Designing a minibinder against a LuxR C-terminal-related transcriptional regulator

How does a small protein grip a helical surface on which aromatic and aliphatic side chains lie among charged ones? Nonpolar groups gain from being covered, whereas charged and polar groups pay a price for leaving water unless they find a partner. This is the problem posed by our target, a LuxR C-terminal-related transcriptional regulator from Bacillales.

Target sequence: MEKKEIEKTLKDYHWMLNSIKVMRESLNDTSQNVISQYGIEASLPKGTGKNADPVFGDVIRRQKYWKRIQKYERKIKTIQDRIHLIKDDREMEVLNWILEGKSYAWIARHMGFSERHIRRIRDAIIDKMIEKPDKPSATEKSVS

The binder has 64 residues and meets the target with two helices.

Starting binder sequence: MNLSKEAKRKLKRLRGLKRFYRKILEVYSKYPEDDPEAKEEREDARELIALLKKMIREVYEAAQ

Folding the sequences together gives this model.
């Protein structure tokens, strides 16, 4: 059950981070525009229909972005909290490329392996990130 | 036409995000139209795609 969630979050990690950046940038720009627009001069914009209240529409949009940011941050945190479980240098290198949004085909070419081999390394990473591993390594007892 | 390295990098990132949200739409298109969670996810993805299209246009306009 949790394996598929970890796999999906690894696949989407890079783009969720970039999406958060874009949404936060949009929230900052729109907040300044709304404040300027509803200053002393602009009590209401010129109506273009029944939804001519840009303050109300902006509040709803900001709530949607904020909820999506929180959702993405929770998923990203799930991976970040588990990165320490990856001790093997090769697995860590593959993980870093996955988190940077590289395709498995790209990683295979970059590291000089087959794509099938990269998928096997990914599966090993996911198995170690599962909350209850069957065979914990000796390093789980806080060896630095 | 004459895009800086920074503008090209930004466009690559914005286009990748647009592709990401298009895949989200594809996934949730397989759910019933009246499924409340899928409907919200589809609507949000469409809004993000529209924002990304606007940002892409702004990059080209700033290069004029």
């Amino acid at each position: 059950m949790e394996k598929k969630e970890i796999e999906k979050t690894l696949k989407d990690y890079h783009w969720m981070l970039n999406s958060i950046k874009v949404m936060r940038e949009s929230l900052n720009d729109t907040s300044q525009n709304v404040i300027s627009q509803y200053g002393i001069e602009a009590s209401l914009p010129k109506g273009t229909g029944k939804n001519a209240d840009p303050v109300f529409g902006d509040v709803i949009r900001r709530q949607k972005y904020w909820k999506r940011i929180q959702k993405y941050e929770r998923k990203i945190k799930t991976i970040q909290d588990r990165i320490h479980l990856i001790k093997d240098d090769r697995e860590m290198e593959v993980l870093n490329w996955i988190l940077e949004g590289k395709s498995y085909a790209w990683i295979a070419r970059h590291m000089g392996f087959s794509e099938r081999h990269i998928r096997r390394i990914r599966d090993a990473i996911i198995d170690k990130m599962i909350e209850k591993p069957d065979k914990p390594s000796a390093t789980e007892k806080s060896v630095s | 036409m004459n895009l800086s390295k920074e503008a090209k990098r930004k466009l690559k990132r914005l286009r990748g995000l647009k592709r990401f949200y298009r895949k989200i739409l594809e996934v949730y298109s397989k759910y019933p139209e009246d499924d409340p969670e899928a409907k919200e996810e589809r609507e949000d993805a469409r809004e993000l795609i529209a924002l990304l299209k606007k940002m892409i246009r702004e990059v080209y306009e700033a290069a004029q």

All structures here are computed, and every effect on binding is a judgment drawn from how a structure prediction model rates the interface, with nothing measured. Each mutant is made from, and compared with, the best binder so far, which we call the template.

1. The predicted outcome of changing Glu47 to Asp, in the binder's second helix, is a gain in binding. Glutamate forms a salt bridge with target Lys64, and aspartate, one methylene shorter, forms the same bridge. The contacts therefore do not explain the gain, although a shorter side chain may lose less freedom on pairing. Asp47 is carried forward.

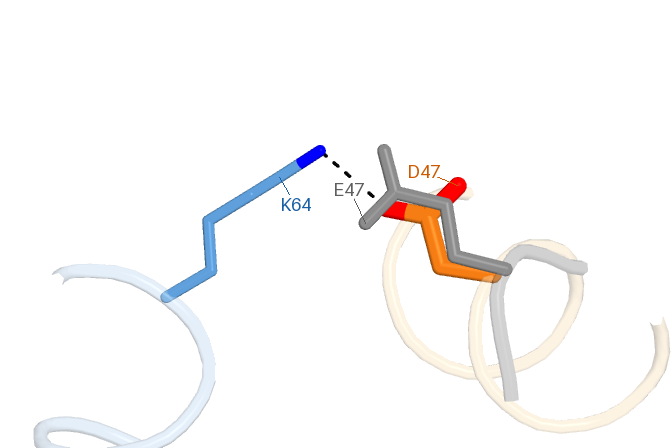
Binder Glu47 to Asp beside target Lys64, with the old side chain in gray, the new one in orange and the target in blue. Each close-up shows one of several predicted models, with close polar atoms joined by dashes; the text follows the consensus of the predictions, so the two can differ.

2. When Leu48 of the second helix changes to Tyr, the interface is expected to become much weaker. Leucine rests against target Met23 and Tyr65, whereas the mutant cannot be placed on the target with confidence. A plausible inference is that this nonpolar patch suits a compact side chain better than a long ring with a polar tip. The template keeps Leu48.

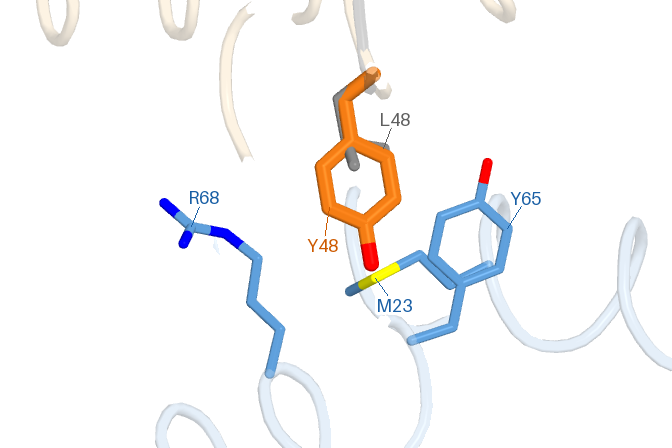
Leu48 to Tyr, laid onto the template's pose, with target Met23, Tyr65 and Arg68.

3. Changing Glu41 to Pro, also in the second helix, weakens predicted binding. The glutamate pairs with two positive target residues, Arg68 and Lys71. Proline has no charge to offer them and no backbone amide hydrogen for a helical hydrogen bond. Either defect could matter, and the modelled complex is too uncertain to separate them. Glu41 stays.

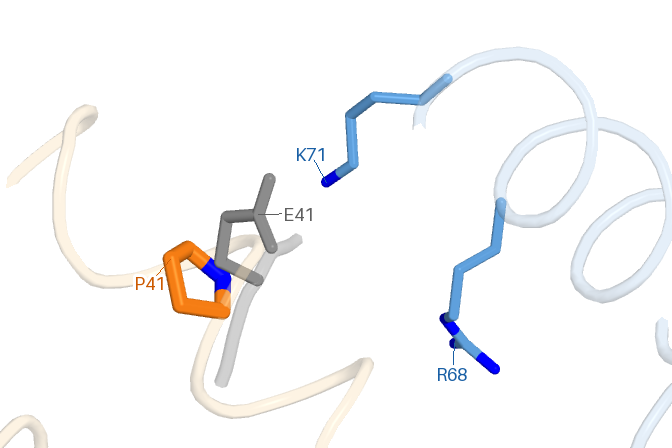
Glu41 to Pro, with target Arg68 and Lys71.

4. With Asp44 changed to Gln and Leu51 to Phe, both in the second helix, computed affinity decreases sharply. In the template, Asp44 lies against target Arg68 and forms a salt bridge with it, while Leu51 touches target Val22, Ser26 and Tyr65. No reliable arrangement emerges for the mutant. The missing charge, the added bulk or both may be responsible, and neither change is kept.

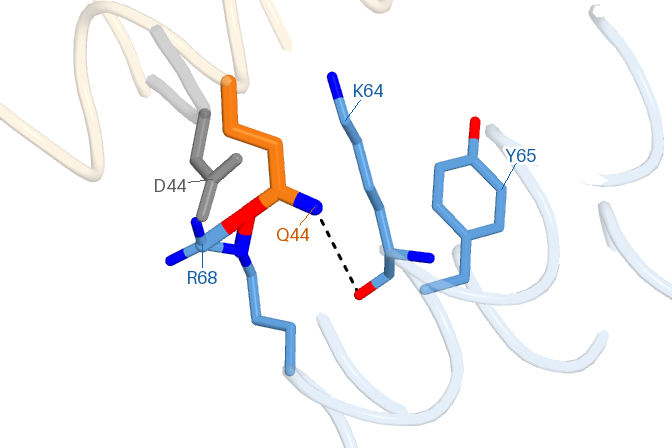
Asp44 to Gln, with target Lys64, Tyr65 and Arg68.

5. Consider Tyr21 to Phe, in the first helix: predicted binding worsens. Tyrosine sits against target Ser19 and hydrogen bonds to both that residue and target Tyr72. Phenylalanine keeps the ring but lacks the hydroxyl, and the mutant's position on the target becomes uncertain. Since only the hydroxyl differs, its hydrogen bonds probably help locate the helix. Tyr21 is retained.

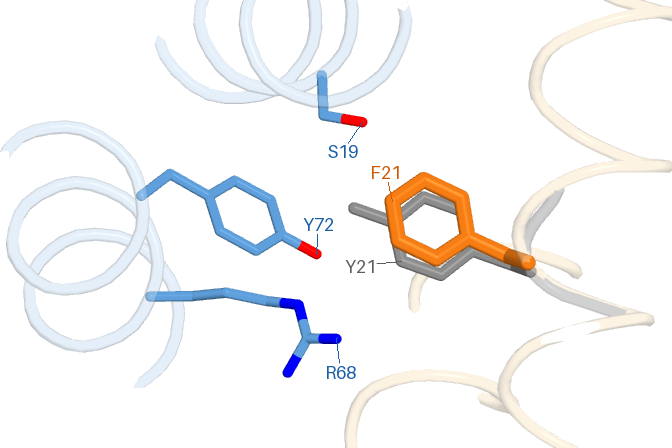
Tyr21 to Phe, superimposed on the template's pose, with target Ser19, Arg68 and Tyr72.

6. The modelled result of changing Gly16 to Leu, in the first helix, is a loss of binding. Glycine only grazes target Trp15, and leucine does no more. Elsewhere, binder Met55 gains contact with target Glu25, but binder Leu17, Phe20 and Glu41 lose their respective contacts with target Ser19, Asp12 and Lys71. The added side chain seems to unsettle the surrounding fit. Gly16 remains.

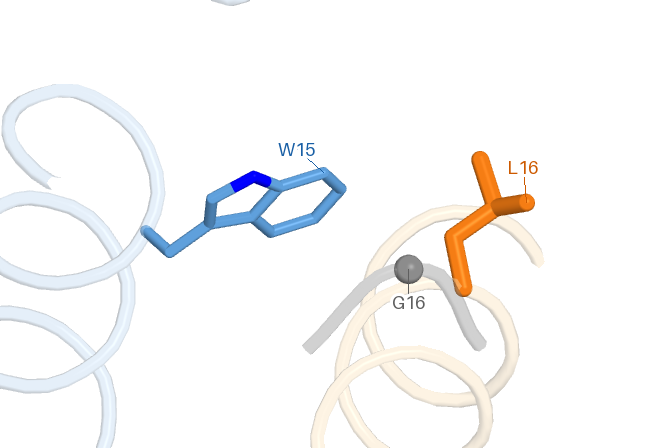
Gly16 to Leu, with target Trp15.

7. Under the change of Asp47 to Pro, the interface is predicted to become far weaker. The carboxylate that pairs with target Lys64 is gone, and no trustworthy bound structure is found. Proline within the second helix probably also distorts the backbone that presents binder Asp44 and Leu48, so the damage need not come from charge alone. The template keeps Asp47.

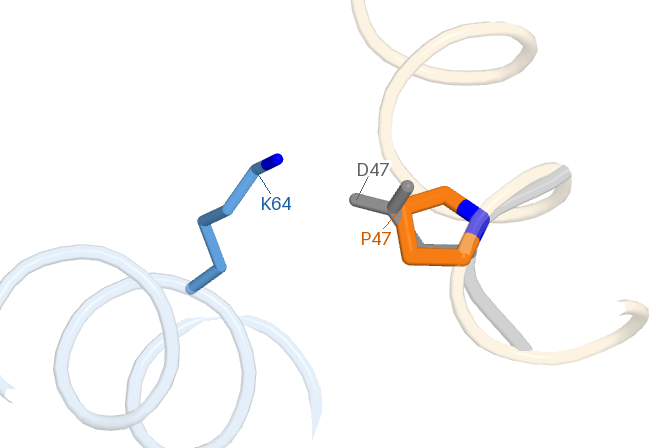
Asp47 to Pro, laid onto the template's pose, with target Lys64.

8. Changing Val27 to Glu, in the first helix, greatly improves predicted binding. Valine has no consistent contact with the target, whereas glutamate reaches target Lys8 and forms a salt bridge. Binder Phe20 also picks up contact with target Tyr72. The new charge pair plausibly secures this end of the helix and helps seat the ring two turns away. Glu27 joins Asp47 in the template.

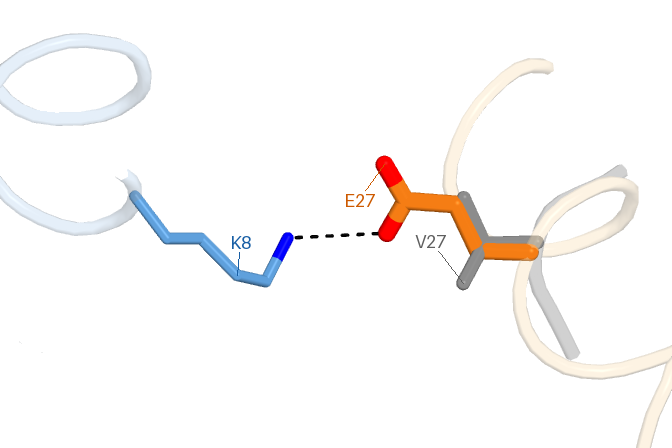
Val27 to Glu, with target Lys8.

9. When Leu48 is changed to Tyr on this updated template, computed affinity decreases steeply, as it does in mutant 2. This time the tyrosine can be placed, and it lies against target Met23 and Tyr65, just as leucine does. The partners alone do not explain the loss, but the two results together suggest that the ring fits this patch poorly. Leu48 stays.

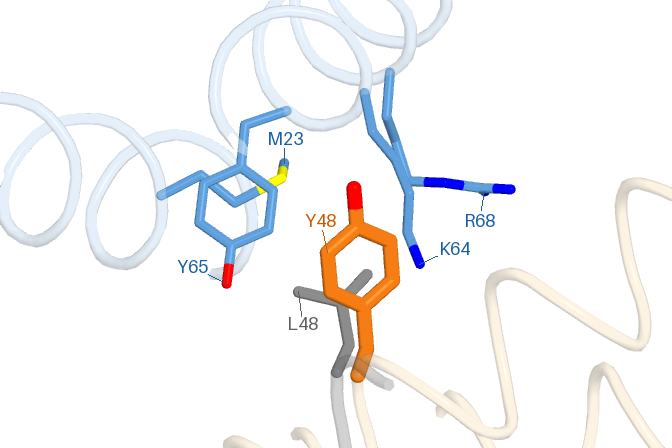
Leu48 to Tyr, with target Met23, Lys64, Tyr65 and Arg68.

10. Now take Glu41 to Gln: modelled binding worsens greatly. The neutral amide loses the salt bridges to target Arg68 and Lys71 and merely brushes target Lys75. Binder Glu40 switches from target Lys67 to Lys71, and binder Lys10 and Glu43 gain bridges to target Glu25 and Lys64, respectively. Meanwhile, binder Phe20 parts from target Tyr72, and binder Leu48 from target Tyr65. Because glutamine nearly matches glutamate in shape and suits a helix, the missing charge is the likely cause. Glu41 is retained.

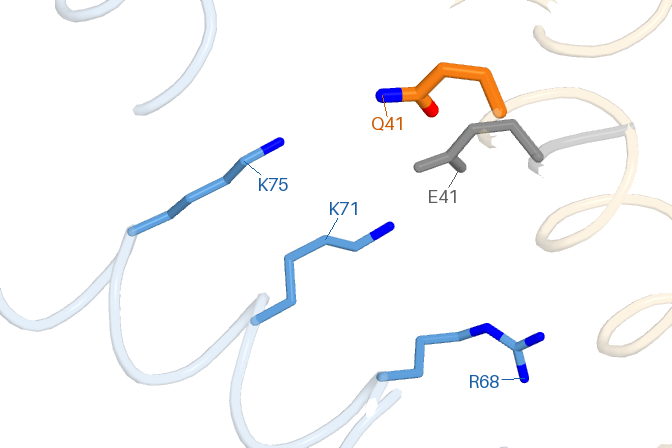
Glu41 to Gln, with target Arg68, Lys71 and Lys75.

11. The outcome of changing Leu17 to Ile, in the first helix, is no real difference in predicted binding. Both isomers nestle among target Trp15, Asn18, Ser19 and Val22. This spot apparently tolerates a different branch point when size and nonpolar character are preserved. With nothing gained, the template keeps Leu17.

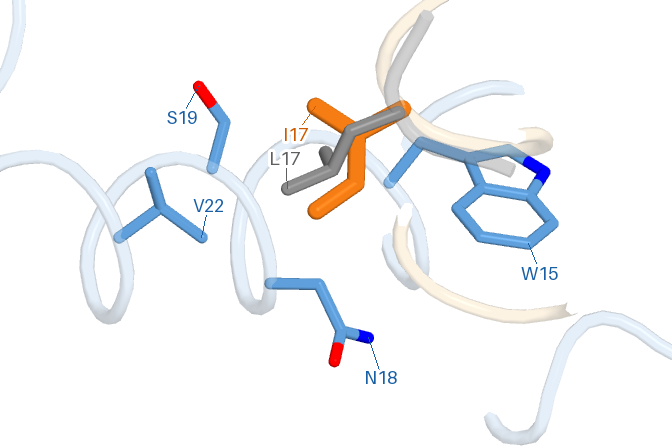
Leu17 to Ile, with target Trp15, Asn18, Ser19 and Val22.

12. With Gly16 changed to Asp, the interface is expected to become weaker. Aspartate makes fuller contact with target Trp15 than glycine does, and binder Leu51 and Leu52 gain contacts with target Ser26 and Val22, respectively. However, binder Phe20 loses touch with target Tyr72. Both leucine and aspartate at position 16 cost Phe20 a contact, which suggests that glycine leaves room for its neighbors to settle. Gly16 stays.

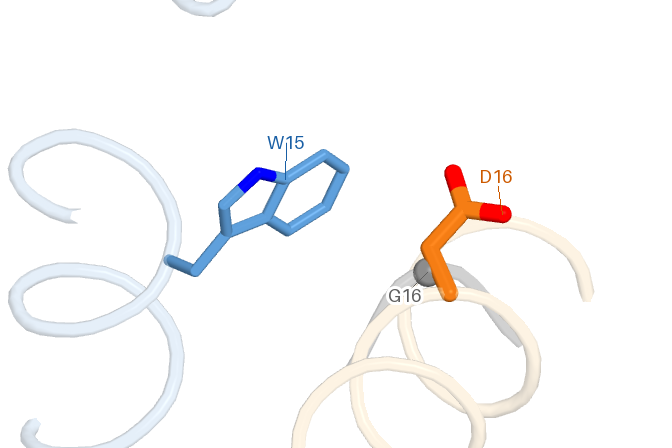
Gly16 to Asp, with target Trp15.

13. Changing Phe20 to Ser, in the first helix, severely weakens predicted binding. The phenyl ring spans target Asp12, Trp15 and Tyr72, while serine reaches only Trp15. A new contact between binder Leu51 and target Ser26 does not make up the difference. A small polar group presumably leaves too much of this aromatic surface uncovered. Phe20 remains.

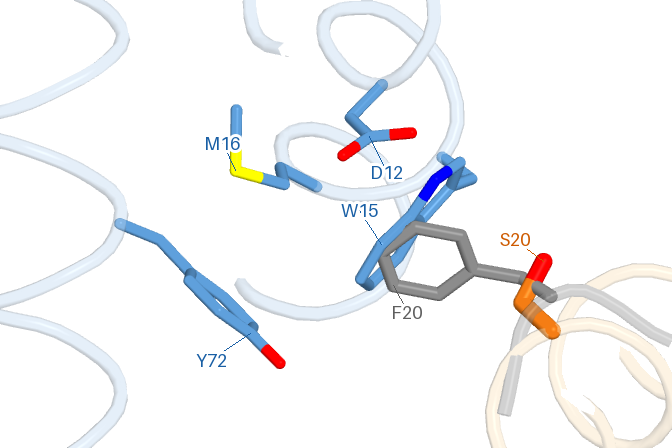
Phe20 to Ser, with target Asp12, Trp15, Met16 and Tyr72.

14. For the mutant combining Arg13 to Asn in the first helix with Glu40 to Trp in the second, computed affinity decreases. Arginine leans on target Asn18, and asparagine hydrogen bonds to it instead. Glutamate forms a salt bridge with target Lys67, whereas tryptophan lies along target Lys67 and Arg68. Trading a charge pair for packing may be unfavorable here, but neither change is tested alone. Both are dropped.

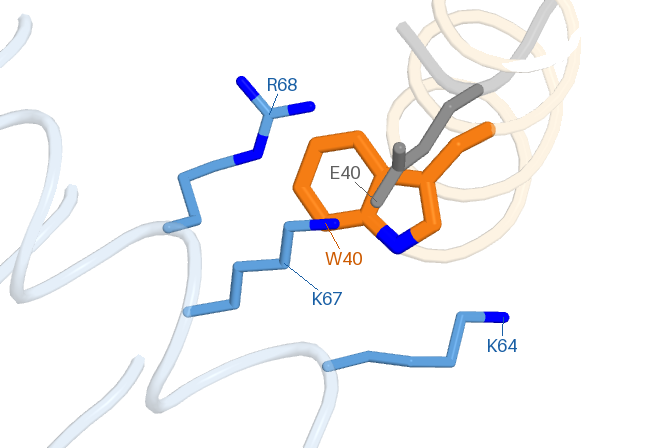
Glu40 to Trp, with target Lys64, Lys67 and Arg68.

15. Here the changes are Leu14 to Tyr in the first helix and Met55 to Arg in the second: predicted binding improves. Leucine scarcely reaches target Val22, while tyrosine settles against it. Position 55 gives up its own contact with that valine and forms a salt bridge with target Asp29. The changes may complement each other, one covering the valine as the other leaves it, though the credit cannot be divided. Both enter the template.

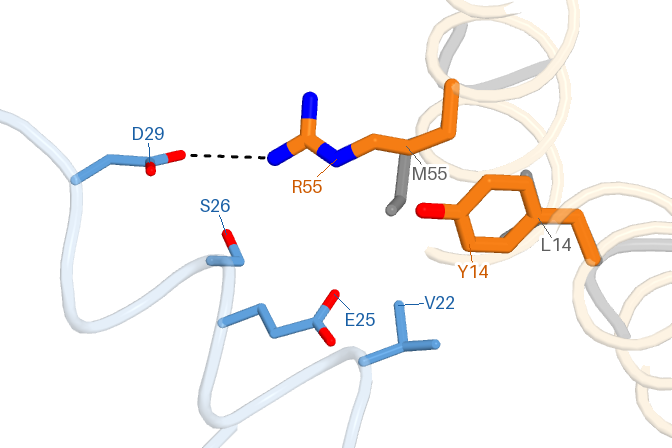
Met55 to Arg and Leu14 to Tyr, with target Val22, Glu25, Ser26 and Asp29.

16. The predicted outcome of changing Arg55 to Gln is a large loss of binding. The bridge to target Asp29 disappears, and glutamine only skims target Ser26. The binder shifts: its Asp44 gains a bridge to target Lys71, its Leu48 meets target Arg68, and its Glu40 loses target Lys67. This single change suggests that, with Tyr14 present, the arginine's charge pair helps hold the binder in place. Arg55 stays.

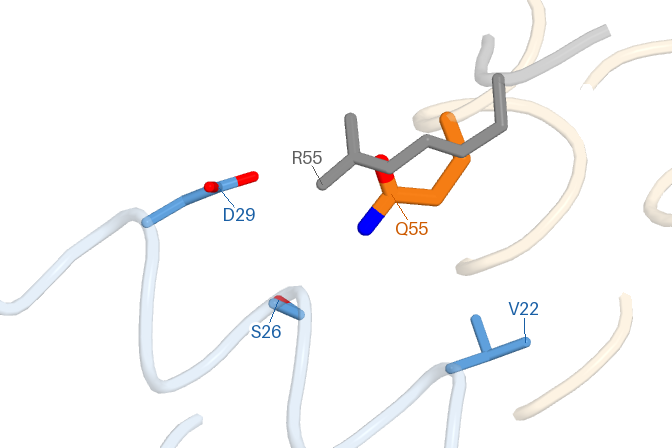
Arg55 to Gln, with target Val22, Ser26 and Asp29.

The best design overall is mutant 15, which carries Leu14 to Tyr, Val27 to Glu, Glu47 to Asp and Met55 to Arg. Its interface is modelled with confidence, and its predicted binding is far better than that of the starting binder.

Final binder sequence: MNLSKEAKRKLKRYRGLKRFYRKILEEYSKYPEDDPEAKEEREDARDLIALLKKRIREVYEAAQ

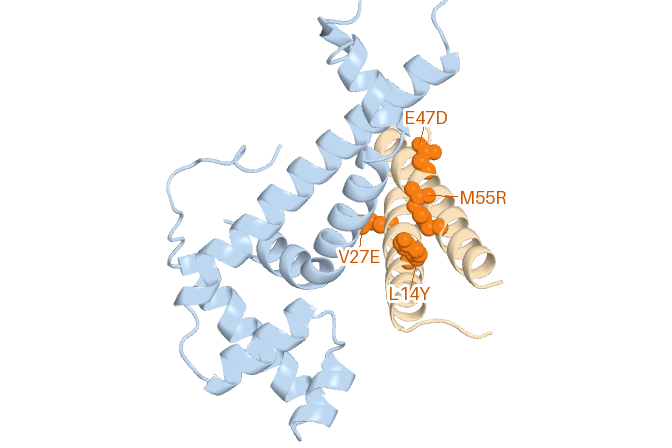
The whole final complex, with the target in pale blue, the binder in pale orange and the side chains that differ from the start as orange spheres.

What, then, does this target want? At the center, the predictions favor well-fitted nonpolar side chains. These are an aromatic ring at binder position 20 against target Trp15 and Tyr72, leucine or isoleucine at 17, and leucine at 48 against target Met23 and Tyr65. At binder position 21 they favor tyrosine, whose hydroxyl can engage target Ser19 and Tyr72.

Around that center, they favor complementary charges. Binder Glu27 pairs with target Lys8, binder Glu41 with target Arg68 and Lys71, and binder Arg55 with target Asp29, accompanied by binder Tyr14 on target Val22. Binder Glu40, Glu43 and Asp44 meet target Lys67, Lys64 and Arg68, respectively, although their separate contributions are untested. Aspartate is preferred at binder position 47, even though its salt bridge is not evident in the final model.

The predictions argue against proline at binder positions 41 and 47, leucine or aspartate in place of Gly16, serine at 20, phenylalanine at 21 and tyrosine at 48. They also disfavor a neutral amide at 41 or 55, where new contacts elsewhere fail to make up for the lost charge pairs.